# Mutating a minibinder against a Rhabditida kinase domain

The starting design is a 64-residue helical minibinder that sits against part of a protein kinase domain-containing protein from Rhabditida.

Starting binder: MKKKIKKMIKKLKKKSGISPIDIFIIALRIVSYFFRKNKYNEEDIEEFYEVLEELLEEFEEEMQ

Target: MRVSGGELFDHVCARECLDEVEAAAFVRQILLGIKHLHSLHIVHLDIKPENVMLKRRGDSQVKLIDFGLSRLIPPGHTVKDMVGTPEFVAPEVVNYEALSPATDMWALGVVTYILLSGGSPFLGDTRDETFCNITGVNYHFTDR

Modelled complex:
């Protein structure tokens, strides 16, 4: 099915969750990609499994894609925008507050949780419920 | 700042029922909190990534 390794999303959907070794390998590669962007003061703003491409099937090497929402945000600059995918957006997006590298770090945390548990930590039955979960204190440590 | 984050992480490692990768997720939240509440520079960014990379390395070593 996948010609160029495919999206991380397809890999996750084919399995309920990854073992911790596989998840850690993917998370490390995504973190390195985000670190590179942040060193250039670029905030991706749409980190999610669909925007992570595997370079080869069976390999943890990945490439971040879809920079259409990305913004240049050097320290001291203020950017506010309601963008991204509800399941992954940080509280500052929901609250229309200043965006930062932290916005991507939050999304990486959601991706990590999904890879390990097979479930999404804040996803509700509606967009509004998801946003409430993100801004509230509904996060729990996984026991899986 | 690096020292404060590491101290918080060390406390989390002492609690039972928290997996190593959950500690990583919590560390991401702690780092995000500092970015939101404080001014930051390139050194702060590098320190945060160093902490996160160290956590992943420790996690991978434990999984061998």
């Amino acid at each position: 099915m996948r010609v160029s390794g495919g999206e991380l999303f397809d890999h996750v959907c084919a399995r309920e969750c990854l073992d911790e070794v596989e998840a850690a390998a993917f998370v490390r590669q995504i973190l390195l990609g985000i670190k590179h962007l942040h060193s250039l003061h670029i905030v991706h703003l749409d980190i999610k499994p669909e925007n992570v491409m595997l370079k080869r099937r069976g390999d943890s090497q990945v490439k971040l894609i879809d920079f259409g929402l990305s913004r240049l945000i050097p320290p001291g600059h203020t950017v506010k925008d309601m963008v991204g995918t509800p399941e992954f957006v940080a509280p500052e997006v929901v609250n229309y507050e200043a965006l930062s590298p932290a916005t991507d770090m939050w999304a990486l945390g959601v991706v990590t949780y999904i890879l390990l548990s097979g479930g999404s930590p804040f996803l509700g039955d509606t967009r509004d419920e998801t946003f409430c979960n993100i801004t509230g204190v509904n996060y729990h440590f996984t026991d899986r | 700042m690096k020292k404060k984050i590491k101290k918080m992480i060390k406390k989390l490692k002492k609690k039972s029922g928290i997996s190593p990768i959950d500690i990583f997720i919590i560390a991401l939240r702690i780092v995000s909190y500092f970015f939101r509440k404080n001014k930051y520079n390139e050194e702060d960014i590098e320190e945060f990534y160093e902490v996160l990379e160290e956590l992943l390395e420790e996690f991978e070593e434990e999984m061998q």

The binder's second and third helices form most of the interface. On helix 2, I21, I25 and L28 cover the target helix running from M105 to L116, while F35 and R36 reach target A102 and E92. Helix 3 follows the target's E20 to H38 stretch: binder Y49 hydrogen-bonds to target H38, binder L52 and L56 rest on target L31, V27 and R28, and binder E53 and E60 form salt bridges with target K35 and R28.

All structures and outcomes here are computed predictions, untested by experiment. Each mutant is compared with the parent sequence, the best design up to that point.

## I21->M

Binder I21, early in helix 2, lies against target T112 and L116. With methionine in its place, predicted affinity rises. M21 gives up target T112 but keeps L116 and reaches E20, A24 and V27. Its longer, flexible side chain probably bridges the two target helices better. The mutation is carried forward.

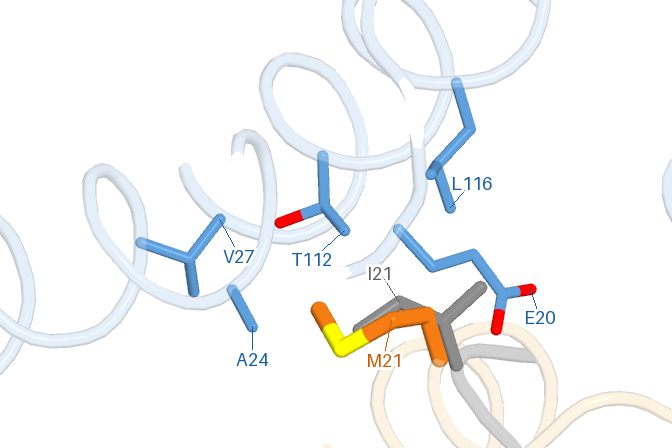
I21->M, with the old side chain gray, the new one orange, and target E20, A24, V27, T112 and L116 blue. The close-ups each come from a single predicted structure, whose polar contacts are dashed; the text counts only contacts that most of the models share.

## D22->Q/I30->E

Neither D22 nor I30, both on binder helix 2, has a steady partner on the target. Predicted affinity stays about level, and the parent sequence is kept. Q22 now touches target F141, while E30 finds no partner. The mutations could each be neutral, or their effects could cancel.

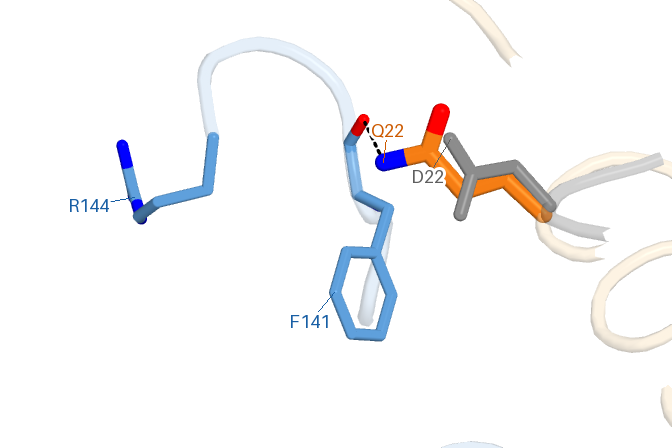
D22->Q with target F141 and R144.

## D22->Q/I45->L

Here glutamine at the unengaged binder position 22 accompanies leucine in place of I45, a helix 3 residue touching target P101. The pair is predicted to boost binding, and both mutations join the parent sequence. L45 still meets P101, Q22 has no lasting contact, and binder L52 gains target M105. Leucine may let helix 3 settle more snugly, but neither mutation can be credited alone.

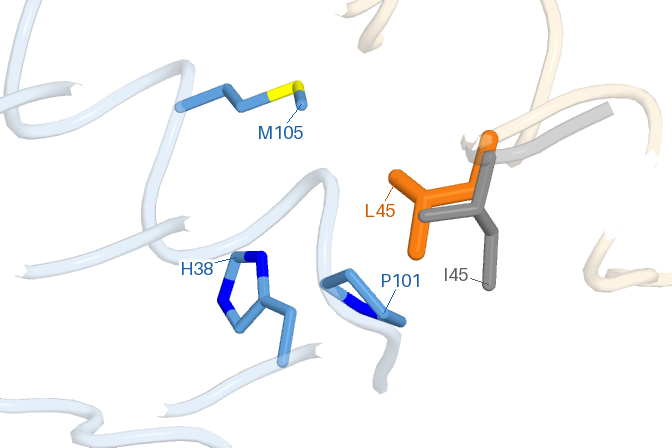
I45->L beside target H38, P101 and M105.

## Y49->F

Binder Y49 nestles among target L31, K35 and M105, hydrogen-bonding to H38 and the backbone of K35. Removing its hydroxyl is predicted to destabilize the complex severely. F49 keeps those neighbors and also presses on target I34 and H38, but both hydrogen bonds are gone. Extra nonpolar contact apparently cannot replace them.

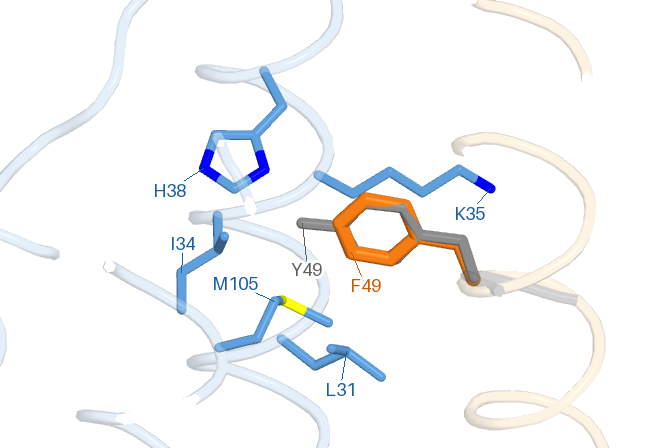
Y49->F among target L31, I34, K35, H38 and M105.

## S19->N/L45->V

Binder S19, in the loop before helix 2, hydrogen-bonds to target E20, and binder L45 leans on target P101. Predicted affinity falls in this mutant. N19 and V45 only graze their respective partners. Valine may be too short and asparagine poorly placed, though this pairing cannot separate their effects.

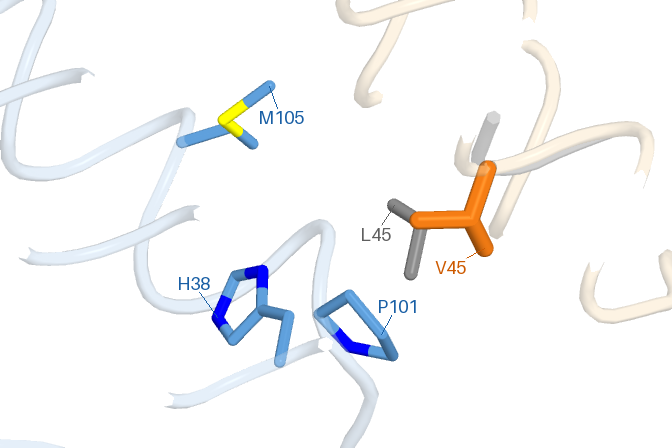
L45->V near target H38, P101 and M105.

## I25->R/R36->N

On binder helix 2, I25 covers target T112 and Y113, while R36 meets target P91 and E92. Together the mutations are predicted to diminish binding drastically. The binder can no longer be placed reliably, so there are no new contacts to interpret. Burying a charge at position 25 and losing one beside acidic E92 are both plausible causes.

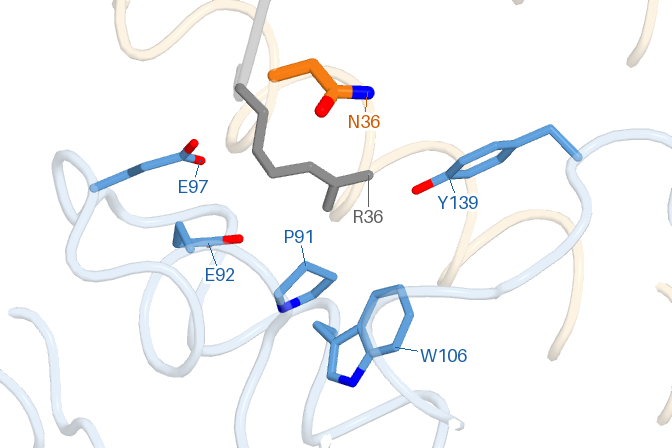
R36->N overlaid on the parent's pose, with target P91, E92, E97, W106 and Y139.

## F24->Y/L56->Y

Tyrosines replace binder F24, which touches target V27 from helix 2, and binder L56, which touches target R28 from helix 3. Predicted affinity falls steeply, and no trustworthy binding arrangement emerges. Added bulk and polarity may disrupt the close fit between the helices, with either mutation potentially responsible.

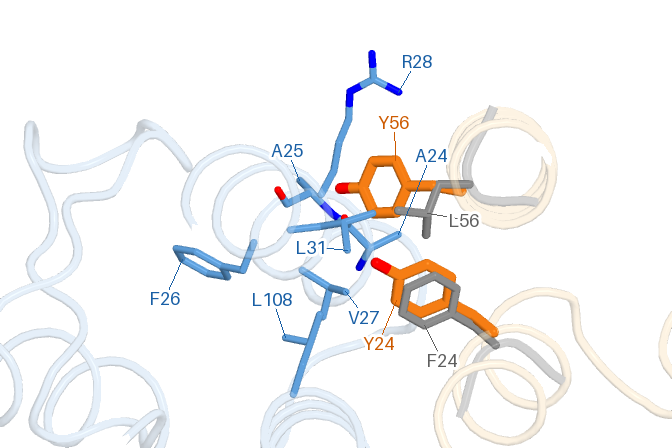
F24->Y/L56->Y overlaid on the parent's pose, with target A24, V27, R28, L31 and L108.

## M21->G

Binder M21 spans target E20, A24, V27 and L116 and makes a backbone hydrogen bond to E20. Stripping away its side chain is predicted to destabilize the complex. G21 merely brushes E20 and L116, and binder S19 loses its hydrogen bond to E20. As with the isoleucine comparison, reach across this patch seems to matter; glycine may also loosen the helix.

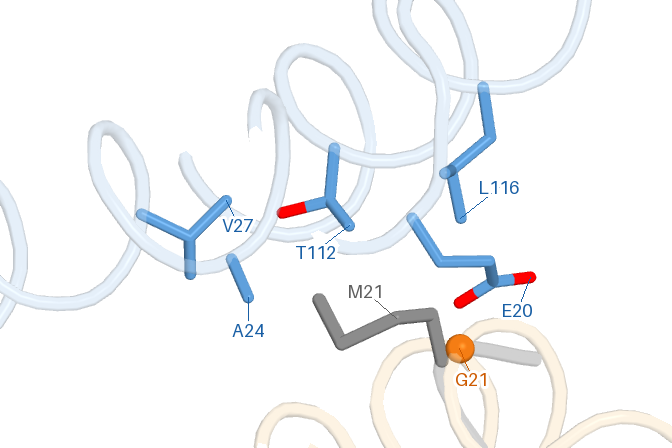
M21->G with target E20, A24, V27, T112 and L116.

## Y40->V

Binder Y40 extends from the loop between helices 2 and 3 to target P75 and P101. Valine here is predicted to stabilize the complex, and it enters the parent sequence. V40 has no steady target contact, but nearby binder F35 gains target S100 and P101, while some contacts farther away lapse. The smaller loop residue may let the end of helix 2 sit closer.

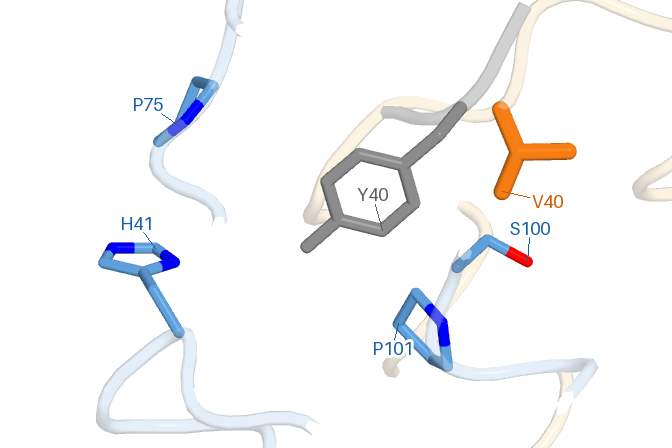
Y40->V with target H41, P75, S100 and P101.

## Y49->Q

Glutamine replaces binder Y49, the ring that lies among target L31, K35 and M105 and bonds to H38 and the K35 backbone. The result is a large fall in predicted affinity. Q49 retains the same neighbors and the H38 bond, but loses the backbone bond. Since phenylalanine also fares badly, the site probably needs both a ring and a precisely held hydroxyl.

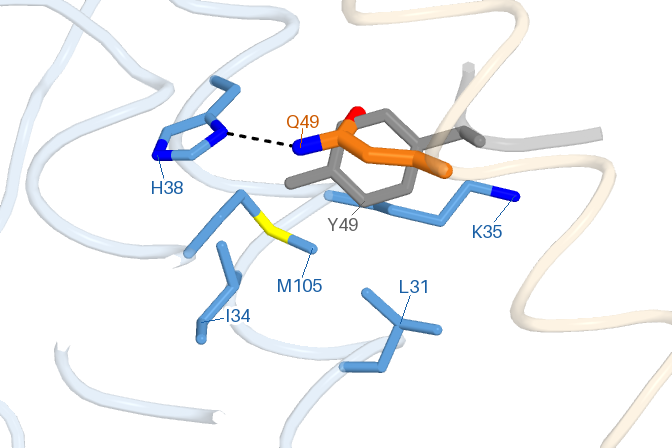
Y49->Q among target L31, I34, K35, H38 and M105.

## V31->G/E53->M

Binder V31 on helix 2 touches target M105, and binder E53 on helix 3 pairs with the charge of target K35. This combination is predicted to diminish binding. G31 loses its contact, and M53 turns to target R28, L31 and L32, leaving K35 to binder E46. The cost could come from glycine within a helix, the rearranged salt bridge, or both.

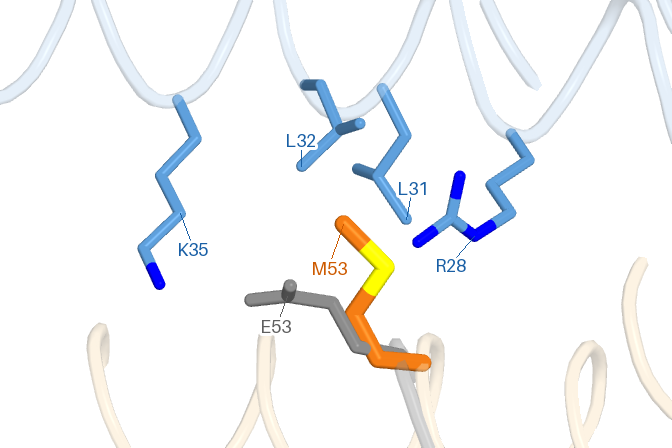
E53->M beside target R28, L31, L32 and K35.

## R29->L

Binder R29, midway along helix 2, only skims target W106, Y113, P121 and F122. On changing it to leucine, predicted affinity falls sharply. L29 settles against W106, but binder M21 and Y49 lose their backbone-mediated hydrogen bonds to the target. The local contacts do not explain so large an effect; arginine's charge or length may help position the whole binder.

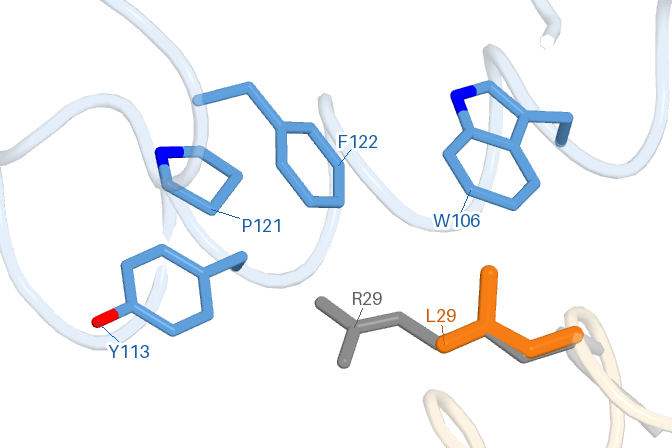
R29->L with target W106, Y113, P121 and F122.

## I25->V

This mutation trims one carbon from binder I25, which rests on target T112 and Y113. Predicted affinity is essentially unchanged, so the parent sequence keeps isoleucine. V25 holds T112 but loses Y113, while binder L28, R29 and S32 pick up contacts that may compensate.

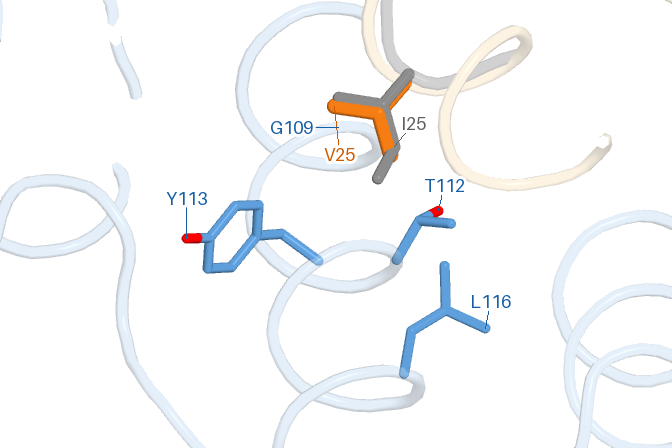
I25->V against target G109, T112, Y113 and L116.

## I30->E

Binder I30, which has no steady contact with the target, now changes on its own. Glutamate is predicted to destabilize the complex. E30 likewise finds no partner, and binder F35 loses target S100. Direct contacts offer little explanation, but isoleucine may support the binder's own fold. The earlier D22->Q/I30->E mutant may have masked this cost.

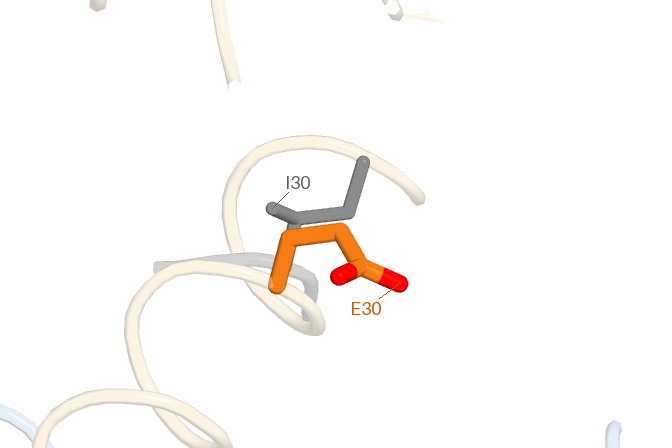
I30->E, with no target residue close enough to draw.

## S19->N

Asparagine alone replaces binder S19, the loop residue bonded to target E20. Predicted affinity falls. N19 still hydrogen-bonds to E20, but binder M21 loses both its backbone bond and its packing there. Serine's shorter side chain probably lets both binder residues engage this glutamate at once.

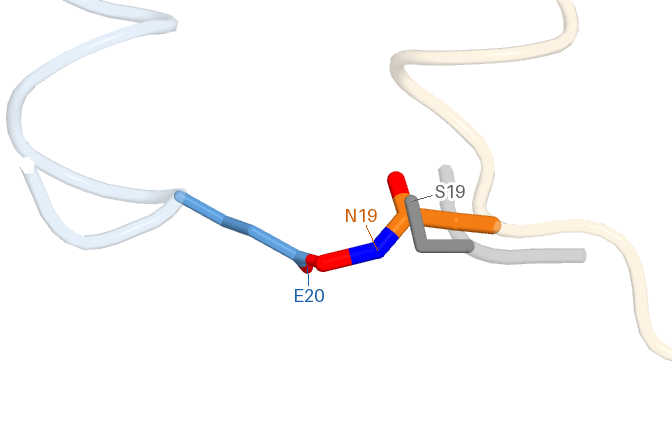
S19->N beside target E20.

## L56->Y

In the current parent sequence, binder L56 fits against target V27 and R28. Tyrosine by itself is predicted to diminish binding greatly. Y56 keeps R28 and gains target A24, including a hydrogen bond to its backbone, but leaves V27. The ring may displace helix 3, since binder E53 and M63 also lose contacts.

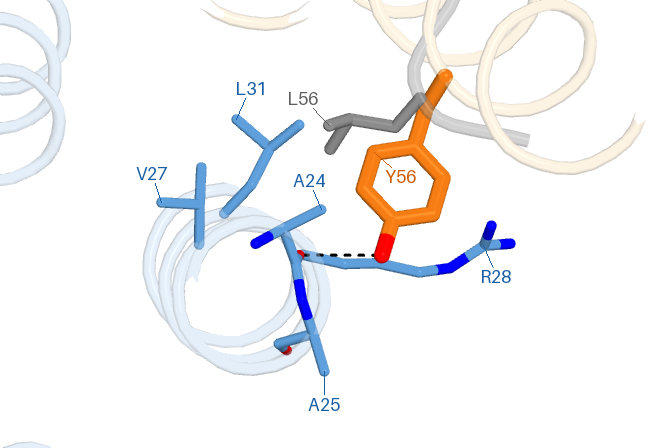
L56->Y with target A24, A25, V27, R28 and L31.

## L56->W

Tryptophan now takes the place of binder L56 beside target V27 and R28. Predicted affinity falls far below that of the parent sequence. W56 keeps both partners and adds target A24, yet binder Y49 loses its bond to the target K35 backbone, and binder V31 and F35 lose contacts. Both aromatic replacements seem too bulky for the rest of the interface to stay seated.

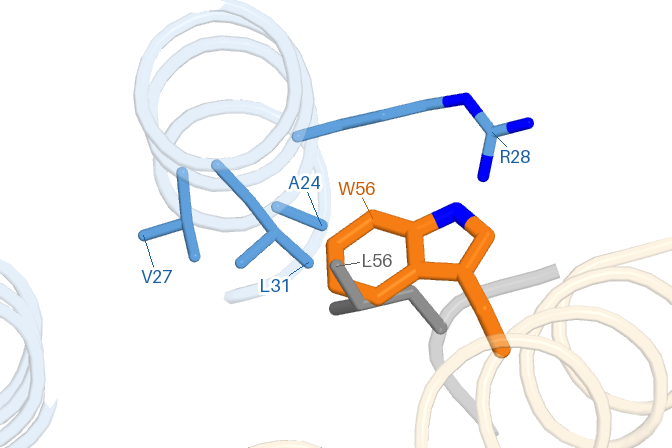
L56->W with target A24, V27, R28 and L31.

## R29->L/Y49->Q

This mutant changes binder R29, loosely placed near target W106, and binder Y49, bonded to target H38 and the K35 backbone. The pair is predicted to destabilize the complex strongly. L29 meets target W106 and Y139, while Q49 keeps the H38 bond but again lacks the backbone bond. Each mutation is costly alone, and neither appears to rescue the other.

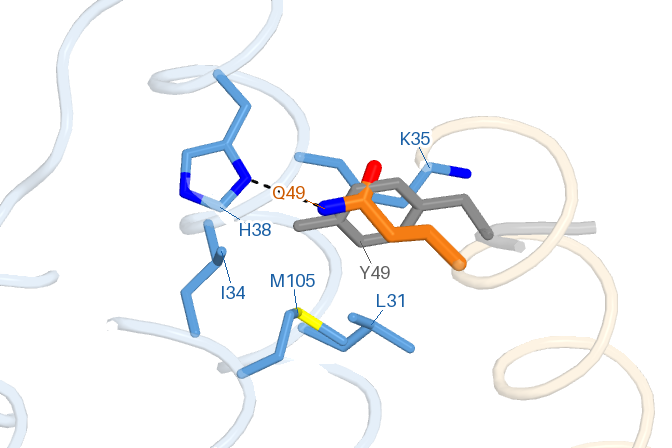
Y49->Q in the double mutant, with target L31, I34, K35, H38 and M105.

## The resulting design: I21->M/D22->Q/Y40->V/I45->L

The best design carries these four mutations. Its predicted affinity is far above that of the starting design, and its interface is modelled with confidence.

Final binder: MKKKIKKMIKKLKKKSGISPMQIFIIALRIVSYFFRKNKVNEEDLEEFYEVLEELLEEFEEEMQ

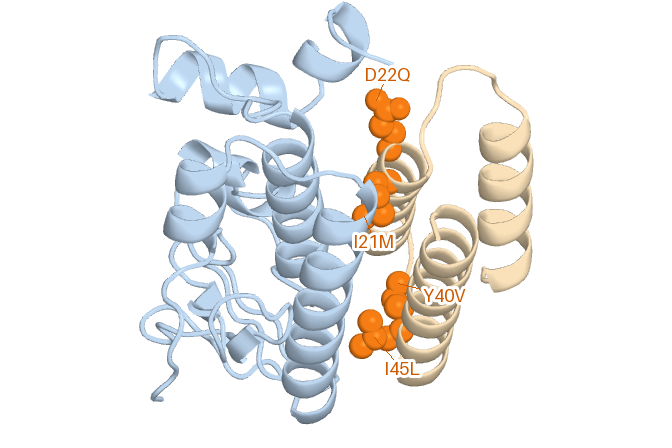
The final complex, with the target pale blue, the binder pale orange and the side chains changed from the start as orange spheres.

## What this target wants from a binder

The predictions favor a nonpolar face on binder helix 2, with F24, I25, L28, V31 and F35 against the target and a long, flexible methionine at position 21 bridging its helices. Valine is tolerated at 25. On helix 3, they favor tyrosine at 49, bonded to target H38 and the K35 backbone, and a compact leucine at 56. Binder L45 and Q22 are supported only as a pair.

Around this core, the favored binder has serine at 19 for target E20, arginine at 29, isoleucine at 30 and valine in the loop at 40. It also keeps salt bridges from R36 and E53 to target E92 and K35, though neither binder residue is mutated alone.

The predictions argue against large aromatics at binder position 56, glycine at 21, asparagine at 19, and giving up either the ring or the hydroxyl of Y49. They also caution against treating binder R29 and I30 as free to change just because they make little or no contact. A new local contact seems to be worth little when it unseats the binder at target E20 or K35.